# Design review: a minibinder against a putative phage tail assembly chaperone

The target was a putative phage tail assembly chaperone from Alteromonadales.

Target sequence: MKKQLTLTVQDTDYTFLVTTAAYNRLVNASPNNPSGAVIQFLESTVIADHKAALQTLMDEQPAAPQSMGEVLVKHFAPRVEVTLKK

Starting binder sequence: SEGVEVTTEPSPNDPNLVRVTVEDEEGDTMISEIPLGDYLDPEVRASLFRFIVFIFRPKKAQQ

A model of the two together, with the target as the first chain:
Amino acid sequence: MKKQLTLTVQDTDYTFLVTTAAYNRLVNASPNNPSGAVIQFLESTVIADHKAALQTLMDEQPAAPQSMGEVLVKHFAPRVEVTLKK
Amino acid sequence: SEGVEVTTEPSPNDPNLVRVTVEDEEGDTMISEIPLGDYLDPEVRASLFRFIVFIFRPKKAQQ
């Protein structure tokens, strides 16, 4: 599964190509190293034309990576209700 | 949201890290480590804690 998602931060657009593989890497690495896992997720999924701007944003706004990651995950893999059938 | 406790302590492995423990009402836990500088910045800390809880709690606490 692959989705193209665009976020606007401070009037600048950042486009990401999010895949199931990238999502799985983020989820698996986040317990041990949430800061690093989110940064790697954003850098590995952002389109090449936006990568330099993303890196500058993350350097200047250190709280932004986590917020961006959350929004991307919410739209790529929205939570669904799961119940056990008896 | 209410069902999750977040606690912090200095990392026993690295003085530059903070160990963050998230525990739910059932006693399930997740342990993360974040840089001390991120912990000391209130805005970064808040966004990291929200993300850690978001990854930890399945459905109810995050809707």

Nothing was measured experimentally; all structures and binding effects are computational predictions.

## The second helix and the neighbouring strand

The first design carried F51Y/I52V/F54Y/Q62F, all in the binder's second helix. Binder F51 lay against target L26, V38, Q66 and E70, I52 against target P34, and F54 against target E70, V73 and K74; Q62 had no stable partner. This variant lost predicted affinity and could not be placed reliably on the target. Added hydroxyls may have suited the largely nonpolar contacts poorly, though no change was tested alone.

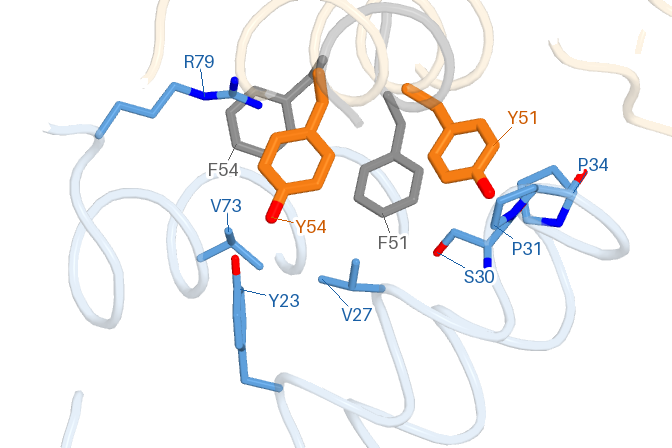
F51Y and F54Y, overlaid on the earlier pose, with old side chains gray, new ones orange, and target Y23, V27, S30, P31, P34, V73 and R79 blue. Only one of the repeated predictions is pictured each time, with dashes for its possible hydrogen bonds; some don't hold up in repeat predictions, and the text doesn't count them.

L48F/F54Q, also made from the starting binder, altered F54 and a leucine that contacted target P34, S35 and Q66. Following these changes, the binder was predicted to bind more weakly. Its pose was uncertain, leaving crowding at position 48 and loss of the ring at 54 as possible causes.

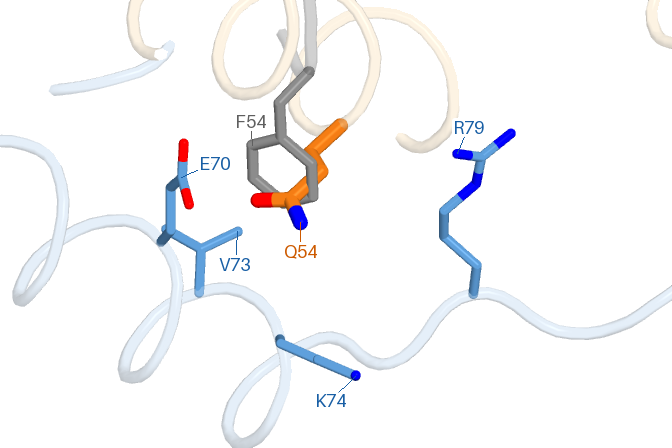
F54Q beside target E70, V73, K74 and R79.

M30Q/R57K replaced a third-strand methionine resting on target P31 and a helix arginine that grazed target R79. The pair was predicted to benefit binding, and this became the working design. Both new residues kept the old contacts, which therefore did not explain the gain.

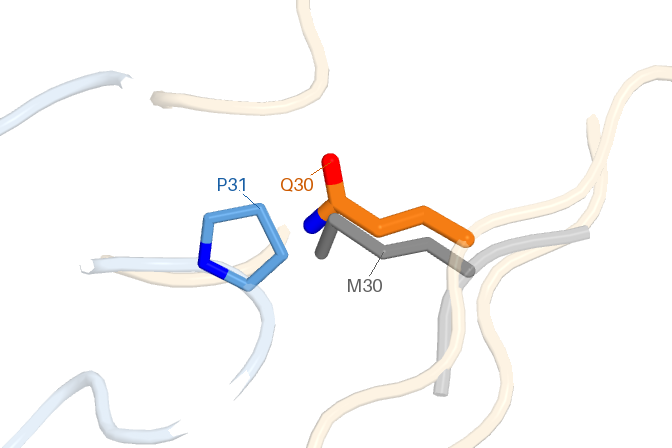
M30Q beside target P31.

R50V/F51S/F54Q/K60N changed the second helix again. Binder R50 formed a salt bridge with target E70, F51 met target L26, V38 and Q66, F54 covered target E70, V73 and K74, and K60 brushed target R79. Modelling suggested that the binder lost much of its affinity. No dependable pose emerged, plausibly because both aromatic rings and the charge pair were removed together.

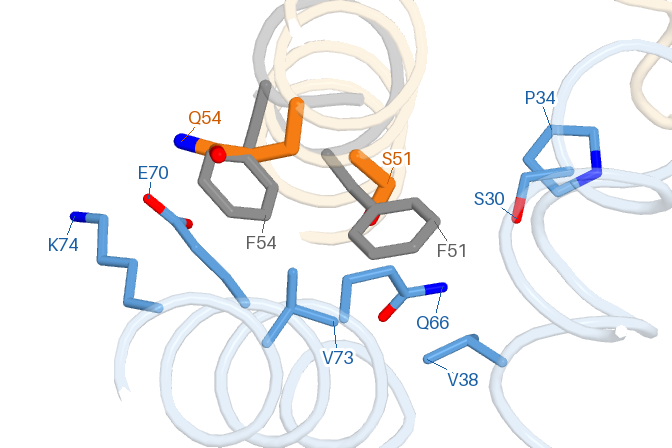
F51S and F54Q, overlaid on the earlier pose, with target S30, P34, V38, Q66, E70, V73 and K74.

P58S replaced a second-helix proline in marginal contact with target R79. The computed effect was an increase in binding, and the change was carried forward. Binder S58 found no lasting partner, but its neighbour K59 now lay against target V27. Proline lacks the backbone NH needed for helical hydrogen bonding, so its removal may have let the helix settle.

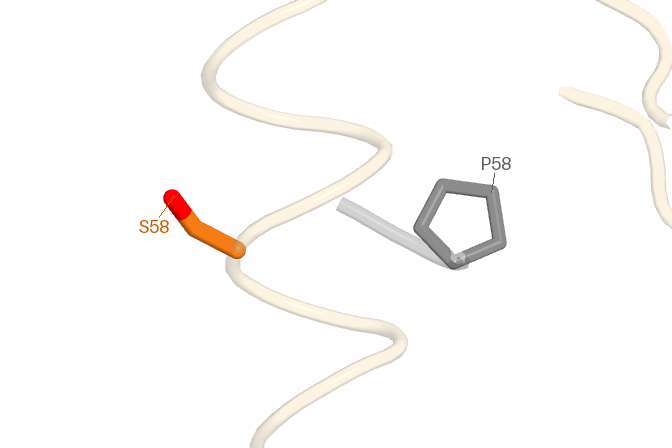
P58S, with the old binder overlaid on the new pose and no target residue near enough to draw.

## Around target P31, P34 and P62

I31M changed a third-strand residue that only skimmed target P31 and N32. The variant roughly kept its predicted affinity and was not adopted. Methionine made the same faint contacts, suggesting a peripheral position.

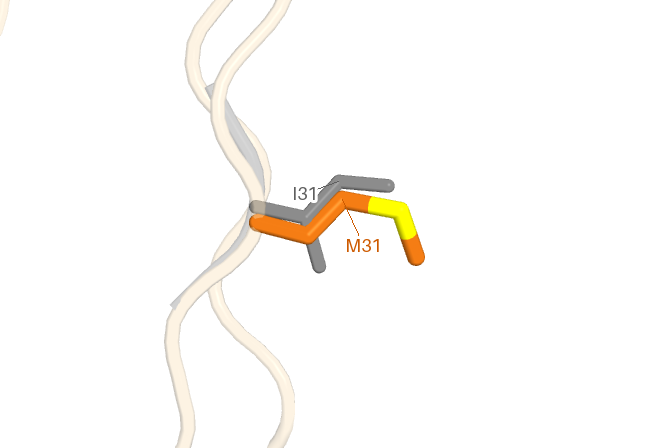
I31M, with no target residue close enough to show.

L17K/Q30M altered a second-strand leucine without a stable target contact and reverted the glutamine lying on target P31. Afterwards, the binder was expected to bind about as strongly as before, and the working design stood. Binder K17 stayed unengaged and M30 still met target P31, while binder D38 gained a hydrogen bond to target S35 and binder K59 reached target P31. Either glutamine or methionine seemed adequate at position 30.

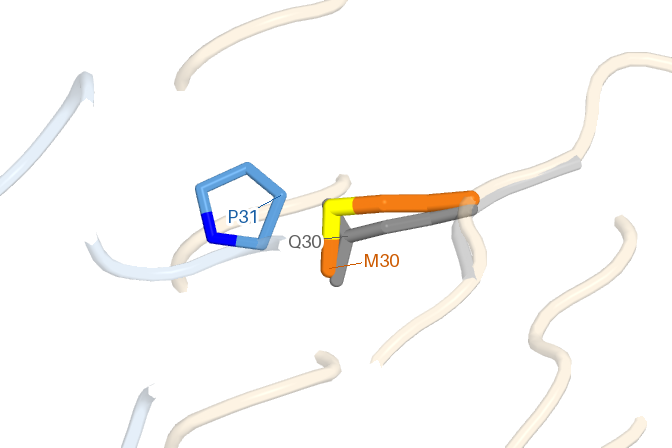
Q30M next to target P31.

I34T/E43M replaced a strand isoleucine against target P34 and a helix glutamate against target A63. The pair was predicted to be strongly detrimental. Binder T34 still met target P34 and M43 scarcely reached target A63, while binder D38 gained a hydrogen bond to target S35. The smaller, more polar threonine may have covered the proline ring less well, though E43M could have contributed.

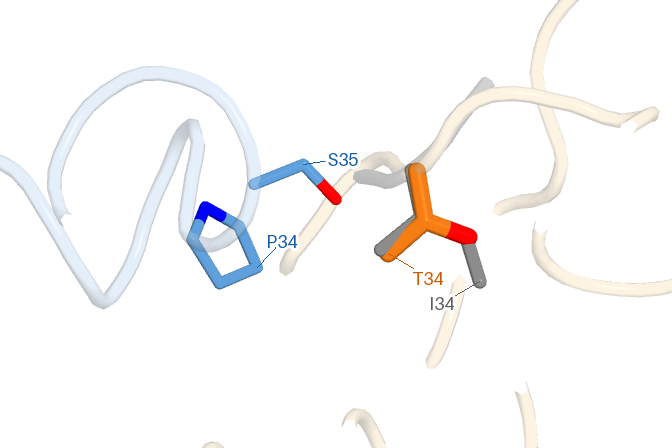
I34T beside target P34 and S35.

S32I replaced a strand serine that hydrogen-bonded to the backbone of target P31 and sat against target P34. Modelling suggested a large loss of affinity, with no reliable placement of the binder. Isoleucine cannot make that side-chain hydrogen bond, and its branched bulk probably fitted poorly so near the target backbone.

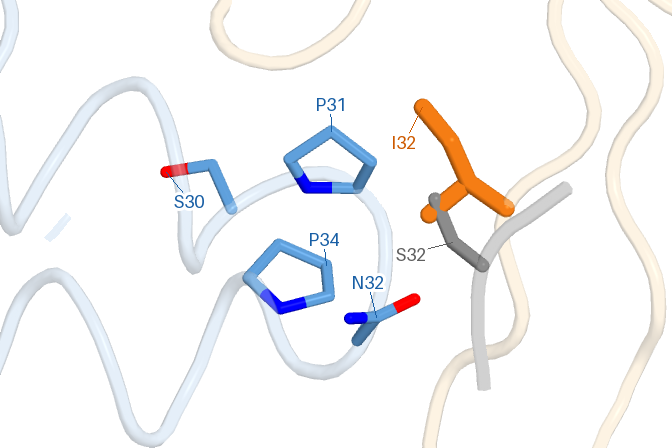
S32I among target S30, P31, N32 and P34.

N13D/V44Q changed a loop asparagine with no persistent target contact and a second-helix valine against target P62. Computed binding decreased. Binder D13 remained unengaged, and Q44 kept the contact with target P62 and added a hydrogen bond to its backbone, but binder L48 lost target P34. The new bond may not have repaid the cost of taking an amide out of water.

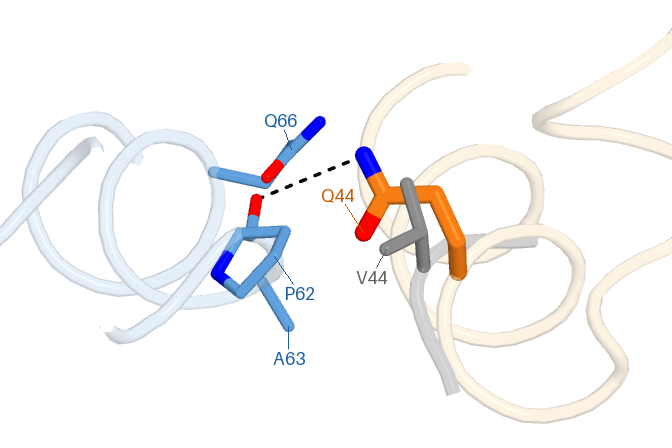
V44Q near target P62, A63 and Q66.

I34R changed only the strand isoleucine lying on target P34. The variant lost much of its predicted affinity and had no trustworthy pose. Together with the threonine design, this suggested that the proline ring preferred a hydrophobic partner here.

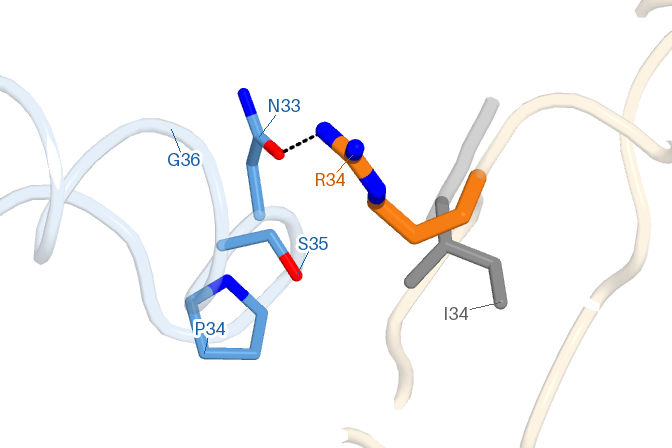
I34R with target N33, P34, S35 and G36.

## The strand edge and the C-terminal end of the helix

In I31K/G37D/K57E/S58L, binder I31 had lightly touched target P31 and N32, while G37 in the first helix and K57 and S58 in the second had no stable partners. Following these changes, the binder was predicted to bind far more strongly, and all four entered the working design. Binder K31 remained peripheral, D37 and E57 stayed unengaged, and L58 brushed target Y23, V27 and V73. Binder K59 gained target P31, while L48 lost target P34. Leucine near a hydrophobic patch, or steadier helices, might have helped, but these light contacts hardly explained so large a gain, and no change could be credited alone.

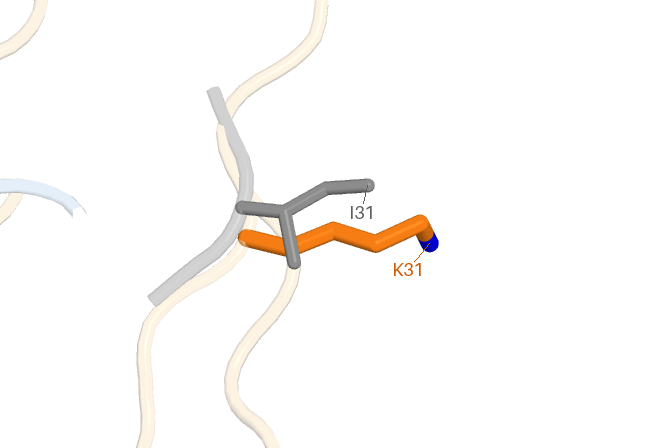
I31K, with no target residue within drawing distance.

Q30K/Q62E replaced the glutamine on target P31 and another that by now hydrogen-bonded to target Y23. The pair was predicted to be detrimental. Binder E62 kept that bond, but K30 and K59 both lost target P31, although L48 and F51 regained target P34 and L26, respectively. Uncovering target P31 was a plausible cause.

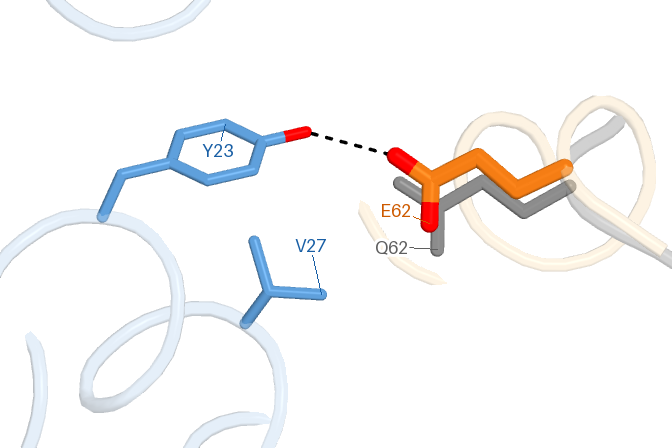
Q62E beside target Y23 and V27.

S32I/E43L exchanged the serine bonded to the backbone of target P31 and a glutamate that grazed target A63. Modelling suggested a steep fall in affinity. Binder L43 stayed marginal, and I32 contacted target P31 and P34 without the hydrogen bond. Binder L58 gained target Y23, but the backbone bond between binder E33 and target N32 disappeared, and binder F51 and I55 lost target S30 and P31, respectively. Since S32I alone had also fared badly, it probably drove this disruption.

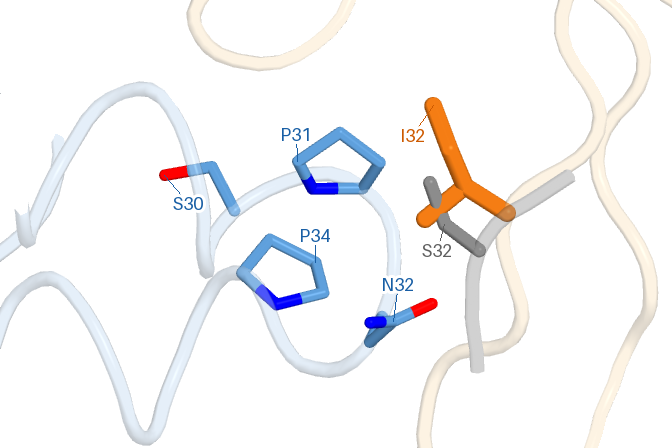
S32I with target S30, P31, N32 and P34.

E33D/K59R changed the strand residue whose backbone bonded to target N32 and the lysine lying across target V27 and P31. Computed binding was essentially unchanged, and neither change was kept. Binder D33 preserved the backbone bond, while R59 kept both contacts and added a hydrogen bond to the backbone of target V27. These charge-preserving swaps appeared to be tolerated.

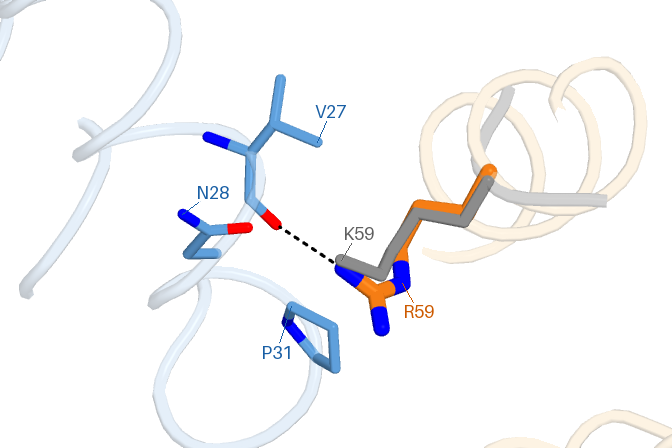
K59R near target V27, N28 and P31.

F54N/K59F replaced the ring over target E70, V73 and K74 and the lysine on target V27 and P31. The variant lost a great deal of predicted affinity. Binder F59 retained the lysine's contacts, but N54 only skimmed target E70 and K74, and binder Q62 lost its bond to target Y23. Losing the ring at 54 was the likelier cause, as asparagine could not cover the same nonpolar surface.

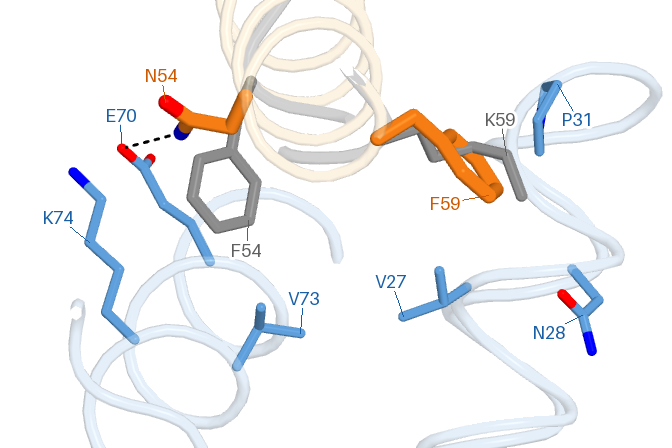
K59F and F54N with target V27, N28, P31, E70, V73 and K74.

E33T/A61Y altered the backbone partner of target N32 and a helix alanine just touching target R79. With these changes, the binder was expected to bind more weakly. Binder T33 kept the backbone bond and Y61 leaned on target R79, but binder S47 no longer nestled against target Q66. The tyrosine may have shifted the helix, though the contacts left the cause unclear.

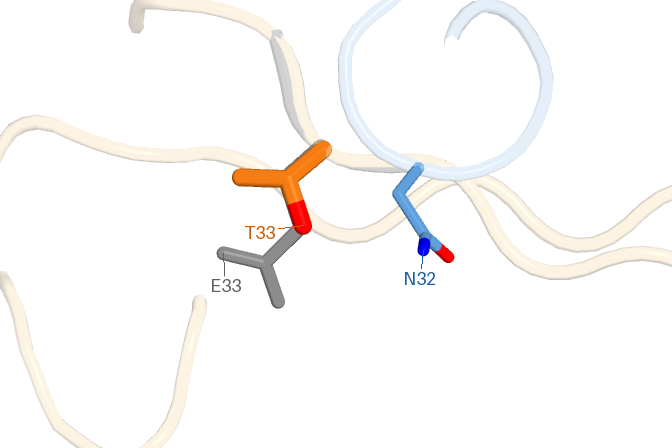
E33T beside target N32.

## Along the length of the second helix

E43I/V44A/L58E/K59R spanned the helix. Binder E43 grazed target A63, V44 sat on target P62 and A63, L58 brushed target Y23, V27 and V73, and K59 covered target V27 and P31. The set was predicted to harm binding. Binder E58 hydrogen-bonded to target Y23, contacted target V73 and formed a salt bridge with target R79. Binder I43 and A61 settled on target P62 and R79, respectively, and R59 kept the lysine's partners. However, binder A44 scarcely reached target P62, and F51 lost target S30. Reduced packing and the cost of desolvating glutamate may have outweighed the additions.

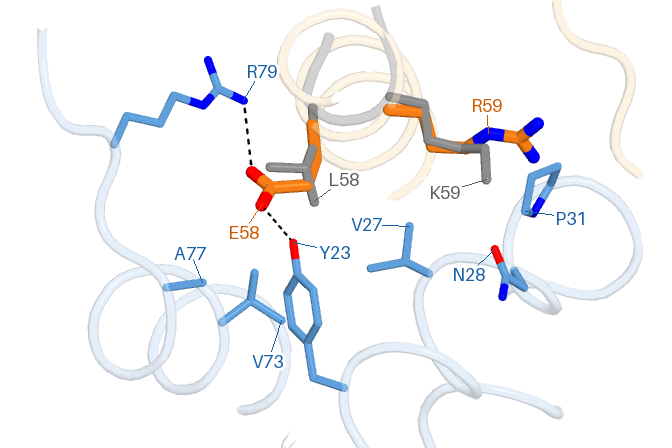
L58E and K59R with target Y23, V27, N28, P31, V73, A77 and R79.

Q30R/E33F/S47R/K59R included a serine that hydrogen-bonded to target Q66 and the backbone of target A63. Binder Q30 met target P31, E33 bonded to target N32, and K59 lay on target V27 and P31. Modelling suggested a large loss of affinity, and the pose was unresolved. Arginine probably did not fit the serine's close quarters, though the other changes could have contributed.

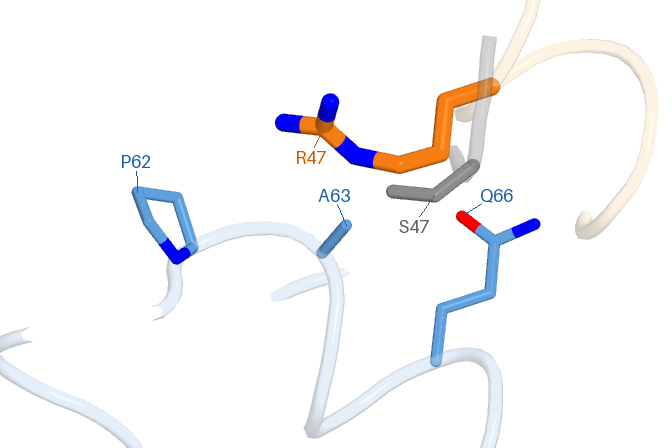
S47R near target P62, A63 and Q66.

## The interface as a whole

The best design combined M30Q/I31K/G37D/R57E/P58L relative to the start. It was predicted to bind far more strongly than the starting binder, with a confidently modelled interface.

Final binder sequence: SEGVEVTTEPSPNDPNLVRVTVEDEEGDTQKSEIPLDDYLDPEVRASLFRFIVFIFELKKAQQ

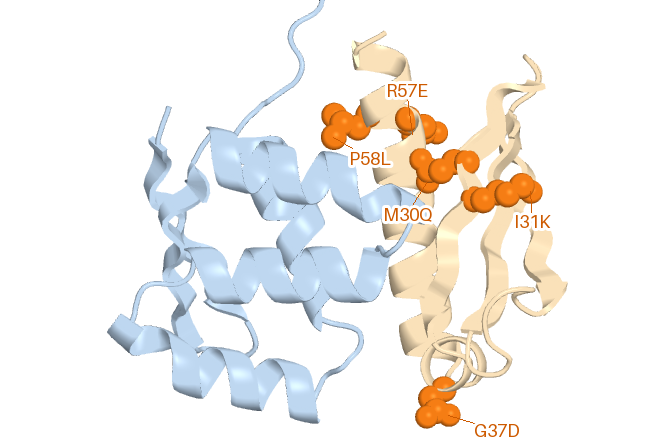
The final complex, with the target pale blue, the binder pale orange and side chains that differ from the start as orange spheres.

The predictions favored hydrophobic cover from the binder: I34 and I52 on target P34, I55 on target S30 and P31, V44 on target P62 and A63, and L48 on target S35 and Q66. They also favored phenylalanine at binder 51, against target S30, P34, V38, Q66 and E70, and at 54, against target E70, V73 and K74, although neither was changed alone.

The favored polar contacts came from small serines at binder 32 and 47 bonding to the target backbone, the backbone of binder 33 pairing with target N32, and binder R50 and Q62 meeting target E70 and Y23, respectively. At the edges, the predictions accepted glutamine or methionine at binder 30 and lysine or arginine at 59, and favored replacing proline at 58, where the best design had leucine.

They argued against bulk at binder 32 and probably 47, and against polar replacements at 34 and probably 44, 51 and 54. Extra hydrogen bonds or salt bridges did not improve predicted binding in designs that gave up existing packing.